# Tuning a nanobody against phosphopantetheine adenylyltransferase

The starting design is a 123-residue nanobody that sits against a helix of bacterial phosphopantetheine adenylyltransferase, an enzyme of coenzyme A biosynthesis.

Target sequence: MRRAVSSGSFDPVTNGHVDLFERAANQFDELIIVVSVNNKKSPLFSLEERVALLKQATAHIPNIVVEPFTGLLVEYAKTNGASAIIRGLRSSTDYDYEENIAAMNKTIVPEVDTLFFMTKPEYSYVSSSIVKEAASYGSDVSSLVPEPVAQALKKAYTVNG

Starting nanobody: QVQLQESGGGLVQAGGSLRLSCAASGRTDSLEVMGWFRQAPGKEREFVTAISLSDGRTNYADSVKGRFTISRDNAKNTAYLQMNSLKPEDTAVYYCAGAGIDYTSATGEKIYWGQGTQVTVSS

A model of the two together, with the target as the first chain:
Amino acid sequence: MRRAVSSGSFDPVTNGHVDLFERAANQFDELIIVVSVNNKKSPLFSLEERVALLKQATAHIPNIVVEPFTGLLVEYAKTNGASAIIRGLRSSTDYDYEENIAAMNKTIVPEVDTLFFMTKPEYSYVSSSIVKEAASYGSDVSSLVPEPVAQALKKAYTVNG
Amino acid sequence: QVQLQESGGGLVQAGGSLRLSCAASGRTDSLEVMGWFRQAPGKEREFVTAISLSDGRTNYADSVKGRFTISRDNAKNTAYLQMNSLKPEDTAVYYCAGAGIDYTSATGEKIYWGQGTQVTVSS
Repeated sequence: MRRAVSSGSFDPVTNGHVDLFERAANQFDELIIVVSVNNKKSPLFSLEERVALLKQATAHIPNIVVEPFTGLLVEYAKTNGASAIIRGLRSSTDYDYEENIAAMNKTIVPEVDTLFFMTKPEYSYVSSSIVKEAASYGSDVSSLVPEPVAQALKKAYTVNG
Repeated sequence: QVQLQESGGGLVQAGGSLRLSCAASGRTDSLEVMGWFRQAPGKEREFVTAISLSDGRTNYADSVKGRFTISRDNAKNTAYLQMNSLKPEDTAVYYCAGAGIDYTSATGEKIYWGQGTQVTVSS
């Protein structure tokens, strides 16, 4: 079994993330999406909400597993028999940063490689922060995020602000 | 946050030796690996070596294998780089780096950088 992992906060998951997951899942027998147990002071969605939205958003991808985790991703990959960490890249600046992290991860677990997928141009400007900002002003974000996420954002900003 | 402070750089003749130190302070319990990168004028920053803070496993760039040795002193939160048989090609600014679990990053990891220390190897 060829297994890969990808990690993030996914607060919330976006269409850019789903595109990455679809392309990575086509290359492996299983893709584990690791949801960071995030210590950010003010996440919009709870860990349970982020996991649930992610499962809904990836329901069409049969070889996806979604799991929360606290710790170092490369150690998780080793423990779970994953051979690869999947990262999305939006720019050459991201590549320099990500290459340095990959070199340090190679020191920790040499058998795990980092694979980079270039983000499609239409998603290069899509981030969870941009999506949340747009939704907070009442903008329609349905083209940027999966439908369950769009509904969750509407609820988050029309009830509480 | 983590702060990294390098020391030990300088001018040395080819074939000589230098020892660099990097002291970590702040939230050092979040660090899993420490290491060194270097950047020569007009070149991109490149990986030199790193050591796992948990089990001591090391990784070296091919260009420095057999000549450089990384070590650590966990009690002092300090990594050391012993550089032997130095060549003019080793001339660069050497940056200490630390990486570990990032509580604020979407990727779950963060790399911290020192200010850099100059190493100049004359022929």

Numbering runs sequentially along each chain, without an antibody scheme. Binder V33, F37 and A99 gather around target M104, while binder A50 and N59 rest on target T107 in the same helix. The CDR3 loop reaches further, to target L72 and the stretch from S7 to S9. All structures and outcomes here are predictions, so experiments might show something different.

Each step mutates the baseline, the best design so far.

## Step 1: I111L

Binder I111, in CDR3, lies against target Y97, N100 and I101. With leucine here, does the binder become less sticky toward the target?

Result: No, it is predicted to become stickier, and I111L is carried forward. Leucine keeps those neighbours and adds a backbone hydrogen bond to target Y97, while binder Y103 meets target G71. Moving the side chain's branch away from the backbone may ease its fit against the helix.

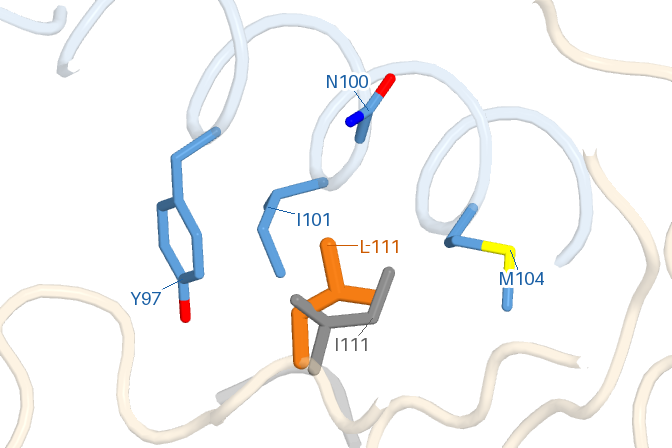
I111L, with the old side chain in gray, the new one in orange, and target Y97, N100, I101 and M104 in blue. Throughout, dashed lines are the polar contacts of just the one model drawn; the text counts only contacts that most of the models share.

## Step 2: V33L/L111F

Binder V33, in CDR1, touches target M104, T107 and I108, and binder L111 rests on target Y97, N100 and I101. With both enlarged, does binding match, exceed or fall short of the baseline's?

Result: Predicted binding falls short, so the baseline stands. Both positions keep their partners, and the phenylalanine also reaches target M104, but binder R57 leaves target P110. The extra bulk may crowd the helix, though either mutation could be responsible.

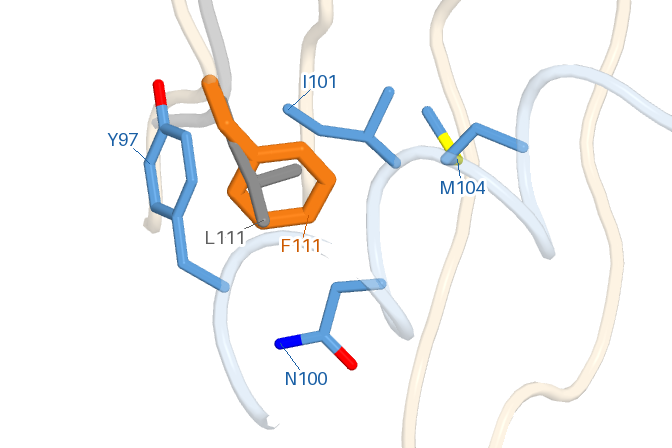
L111F beside target Y97, N100, I101 and M104.

## Step 3: A106L/T107E

In CDR3, binder A106 makes backbone hydrogen bonds with target S7 and G8. Binder T107 bonds to the backbone of target L73 and touches target L73 and R87. How does A106L/T107E alter the way the binder recognises the target?

Result: Modelled recognition worsens, and both mutations are dropped. The leucine touches target S9 and makes a backbone hydrogen bond to target S36, but the glutamate only grazes the surface. Losing the earlier bonds, or bringing in an unpaired charge, could account for the decline.

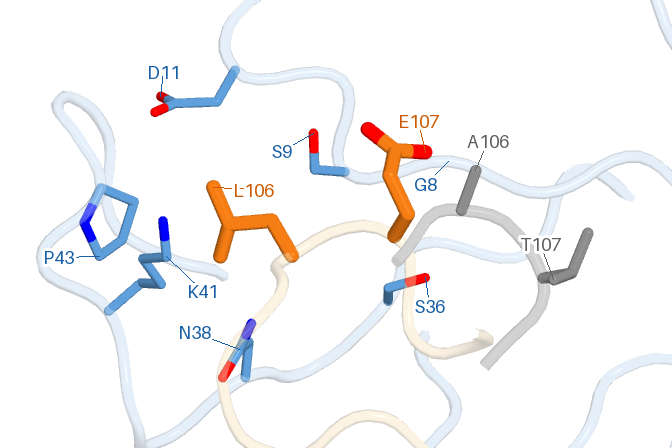
A106L/T107E near target G8, S9 and S36, with the old binder laid onto the new pose.

## Step 4: V33A/I51P

Binder V33 sits among target M104, T107 and I108, whereas binder I51, in CDR2, hardly reaches target T107. Does V33A/I51P make this a better binder?

Result: No, it is predicted to be far worse and is discarded. The variant cannot be placed reliably on the target, so its contacts are unknown. Alanine may leave a hydrophobic gap, and proline, lacking a backbone NH, may disturb the nanobody's fold.

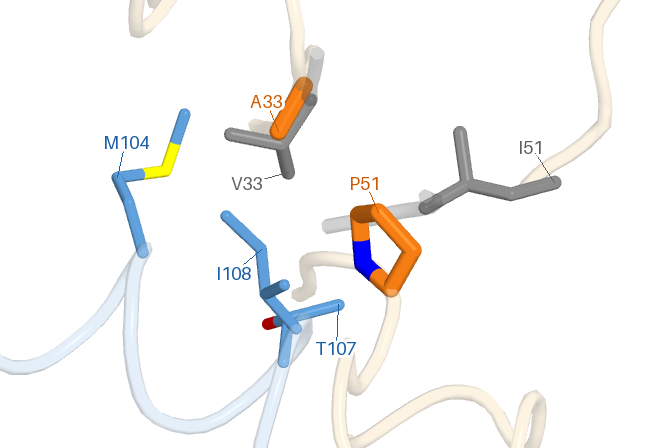
V33A/I51P laid onto the earlier design's pose, with target M104, T107 and I108.

## Step 5: M34V/A106L

Binder M34, in CDR1, only brushes target M104, while binder A106 bonds through its backbone to target S7 and G8. Does this variant bind more tightly than the baseline?

Result: No, it is computed to bind less tightly, and neither mutation stays. Valine remains at the margin, and the leucine keeps the bond to target S7 but loses the one to G8. A106L has now appeared in two setbacks, although never alone, and here M34V might also upset the nanobody's core.

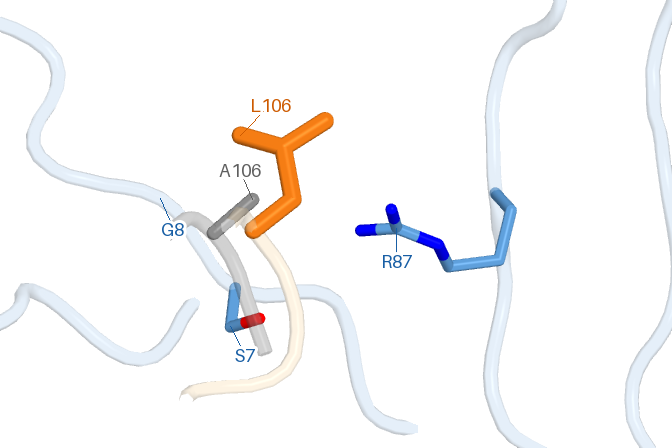
A106L with target S7, G8 and R87.

## Step 6: A99Y

Binder A99, in CDR3, touches only target M104. Does a tyrosine in its place leave the binder less sticky?

Result: No, it is predicted to be far stickier, and A99Y joins the baseline. The tyrosine contacts target L72, I101, M104, N105 and I108, and hydrogen-bonds to that asparagine. Binder E109 gives up its packing against target L72 and I101. The ring probably fills a largely hydrophobic hollow that alanine is too small to occupy.

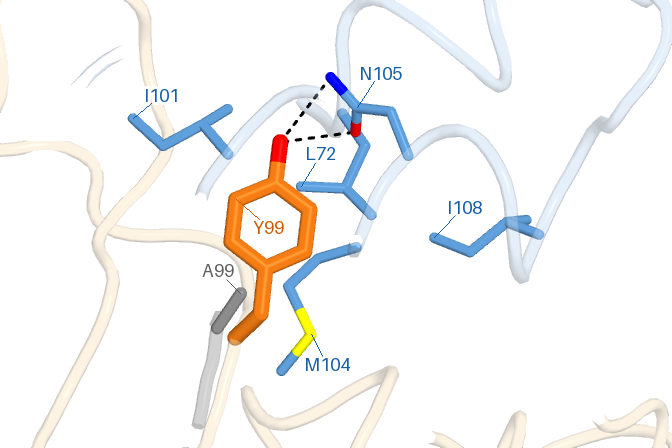
A99Y among target L72, I101, M104, N105 and I108.

## Step 7: A106T

Binder A106 now shares a backbone hydrogen bond with target S9. Does a threonine here retain, exceed or fall short of the baseline's binding?

Result: It retains about the same predicted binding, so alanine stays. Threonine preserves that bond, touches target G8 and S9, and adds a backbone bond to target S36. These extra contacts bring no evident benefit.

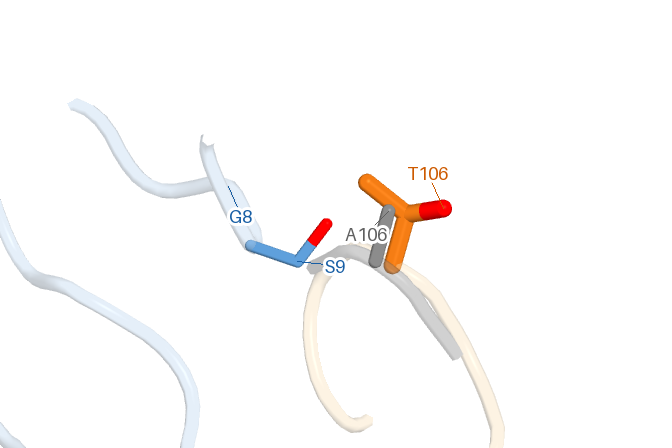
A106T next to target G8 and S9.

## Step 8: Y103R

Binder Y103, in CDR3, leans on target N38. How does exchanging its ring for a charged arginine affect recognition?

Result: Computed recognition is essentially unchanged, and the baseline stands. The packing gives way to a backbone-to-backbone hydrogen bond with target N39, which suggests that this position does not need an aromatic ring.

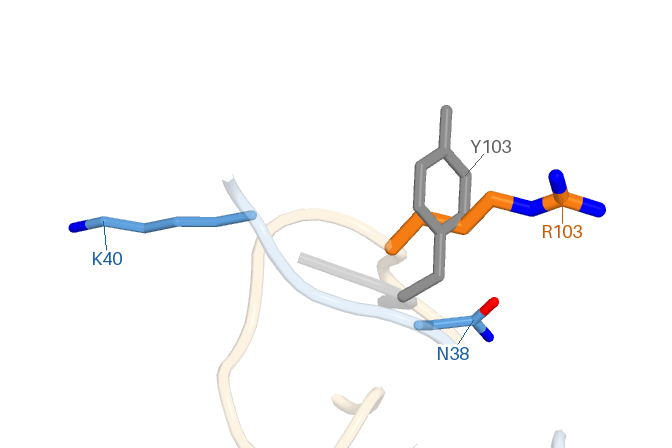
Y103R near target N38 and K40.

## Step 9: G108S

Binder G108, in CDR3, scarcely touches target S36 and G71. Does serine make for a better binder?

Result: No, it is predicted to be much the same, and glycine is kept. Serine makes just as little contact. Elsewhere, binder A106 loses its bond with target S9 and binder E109 its salt bridge with target R87, so neither link appears essential.

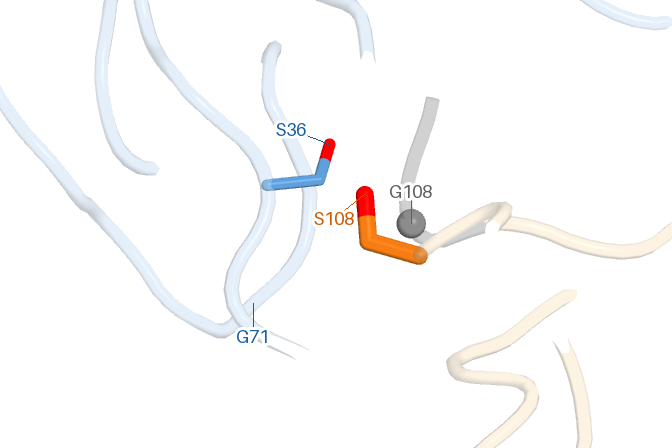
G108S with target S36 and G71.

## Step 10: Y99F/Y103L

Binder Y99 sits between target L72 and the helix, hydrogen-bonded to target N105, and binder Y103 touches target N38. With both tyrosines replaced, does the nanobody bind more tightly?

Result: Yes, modelled binding is tighter, and both mutations are kept. Phenylalanine loses target N105 but holds target L72, I101, M104 and I108, implying that the ring matters more than the hydroxyl. Leucine touches target N39 and shares a backbone bond with it, while binder E109 trades target R87 for the backbone of target L73. The gain cannot be assigned to either mutation alone.

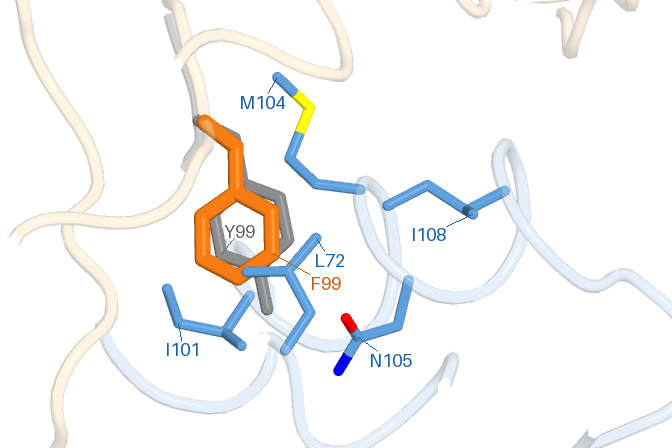
Y99F amid target L72, I101, M104, N105 and I108.

## Step 11: N59D

Binder N59, in CDR2, rests on target T107 and hydrogen-bonds to it. Does aspartate make the binder less sticky?

Result: No, it is expected to be about equally sticky, so the baseline is unchanged. Aspartate loses the hydrogen bond but keeps the packing, and its similar shape may be enough.

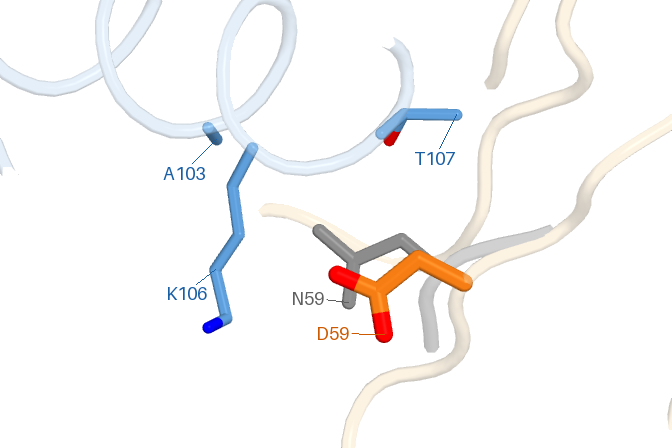
N59D beside target A103, K106 and T107.

## Step 12: R57N

Binder R57, in CDR2, hydrogen-bonds to the backbone of target I108 and touches target P110. Does the shorter asparagine match, exceed or fall short of the baseline?

Result: It roughly matches the baseline's predicted binding and is not adopted. Asparagine only skims this patch, while binder E109 gains contact with target L72. Arginine's bond may be worth little because water can replace it at the interface's edge.

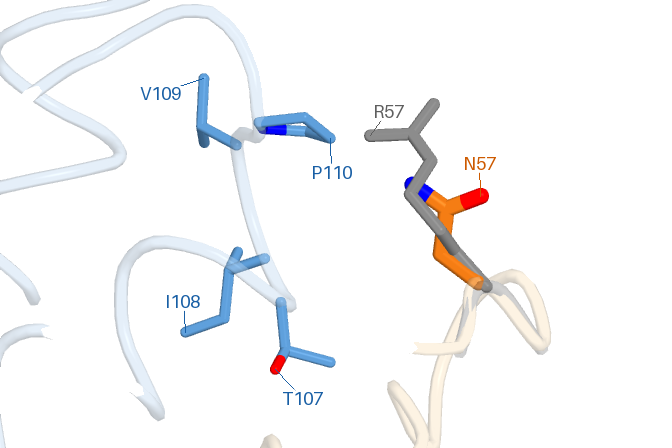
R57N with target T107, I108, V109 and P110.

## Step 13: E109V

Binder E109, in CDR3, hydrogen-bonds to the backbone of target L73. What does valine do to recognition?

Result: Predicted recognition worsens, so glutamate stays. Valine hardly reaches target L72 and I101, and binder F99 loses contact with target L72. A short, nonpolar side chain cannot replace the hydrogen bond, which likely helps hold CDR3 in place.

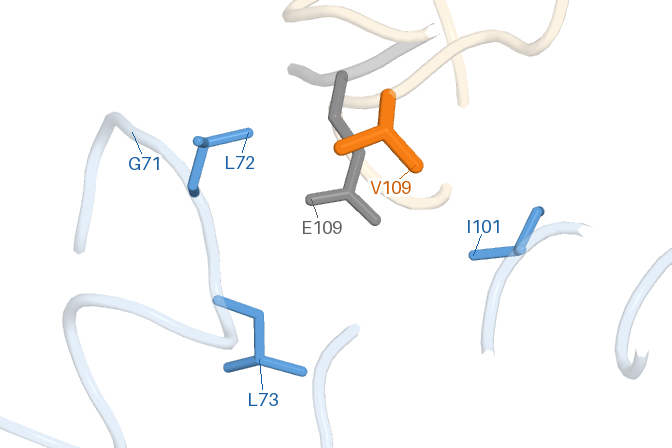
E109V near target G71, L72, L73 and I101.

## Step 14: E32D/I51S

Binder E32, in CDR1, touches target L72 and lies near the like-charged target E75. Binder I51 has only glancing contact with target T107. Do these smaller residues make a better binder?

Result: No, the prediction is about the same, and neither is kept. Aspartate still touches target L72 and is no longer close to target E75, while serine remains marginal. The charge repulsion may be minor, and position 51 seems not to require a bulky side chain.

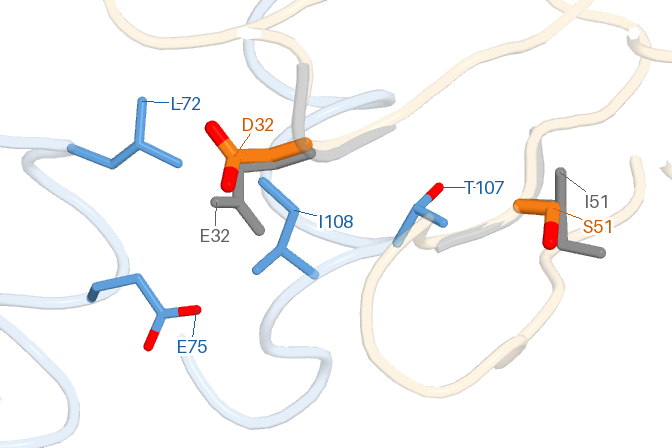
E32D/I51S with target L72, E75, T107 and I108.

## Step 15: A97L

Binder A97, at the base of CDR3, just grazes target M104. Does the longer leucine give tighter binding?

Result: No, computed binding is looser, and alanine remains. Leucine does reach target M104, but binder L111 loses that contact and picks up target Y97. The two leucines may be competing for limited space.

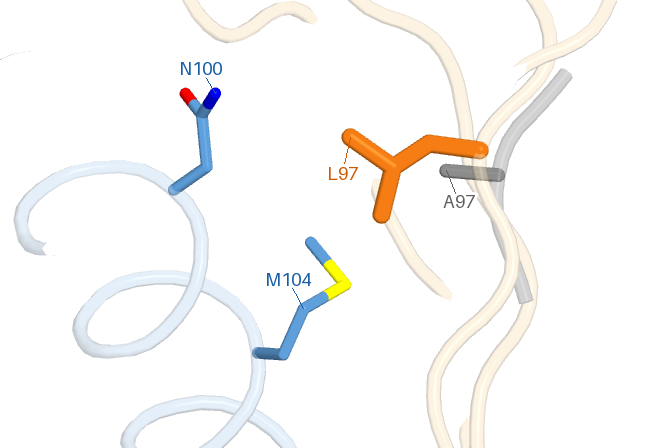
A97L beside target N100 and M104.

## Step 16: S52V/T107L

Binder S52, in CDR2, lies at the fringe of target T107. The binder's own T107 now makes a backbone hydrogen bond to target S36. With both made hydrophobic, does the binder become less sticky?

Result: No, it is predicted to be stickier, and both mutations are adopted. Valine settles against target T107, and leucine touches target G8 while keeping the backbone bond. Binder E32 also reaches target I108, as binder R57 leaves target P110. Added nonpolar packing at either site, or both, plausibly explains the gain.

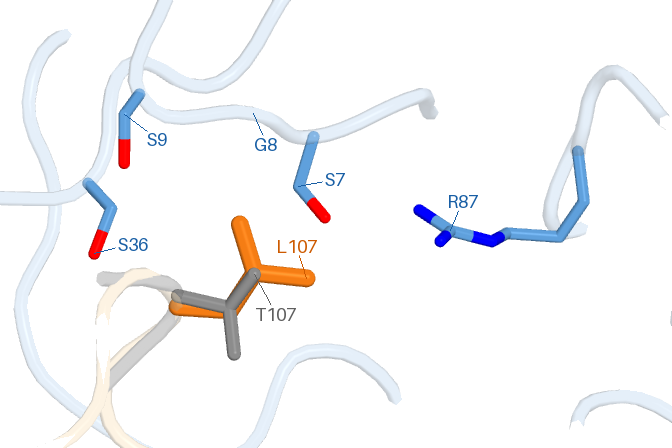
Binder T107L among target S7, G8, S9, S36 and R87.

## The final design

The best design overall is S52V/A99F/Y103L/T107L/I111L. It is predicted to bind far better than the start, with a confidently modelled interface.

Final nanobody: QVQLQESGGGLVQAGGSLRLSCAASGRTDSLEVMGWFRQAPGKEREFVTAIVLSDGRTNYADSVKGRFTISRDNAKNTAYLQMNSLKPEDTAVYYCAGFGIDLTSALGEKLYWGQGTQVTVSS

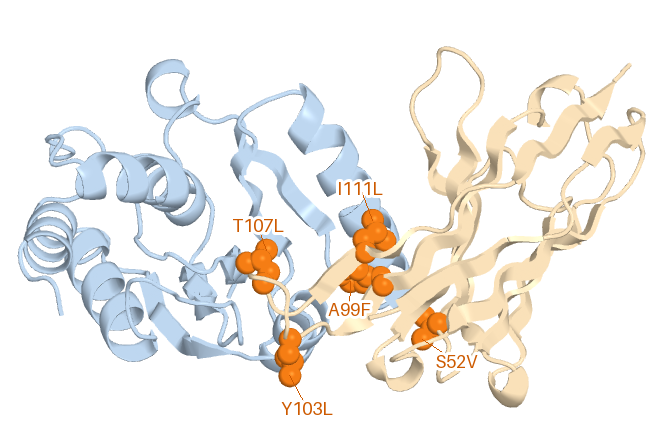
The final complex, with the target in pale blue, the binder in pale orange and the side chains that differ from the start as orange spheres.

## What this target wants from a binder

The predictions favour hydrophobic cover for the helix around target M104. The clearest preference is an aromatic ring at binder position 99, spanning target L72, I101, M104 and I108, supported by leucine at binder position 111. Binder V33, F37, F47, A50 and W113 complete this surface, although none is tested alone.

Beyond the helix, they favour glutamate at binder position 109, bonded to the backbone of target L73. Binder V52, L103 and L107 belong to favourable pairs, so their separate contributions are unknown. Binder positions 32, 57, 59 and 108 tolerate the polar replacements tried, without gain.

The predictions argue against leucine at binder position 97 and valine at 109. Paired mutations also cast doubt on resizing binder V33 and on I51P, M34V, A106L, T107E and L111F. Added bulk seems to pay where this target leaves room for it and the binder's own residues have not already filled the space.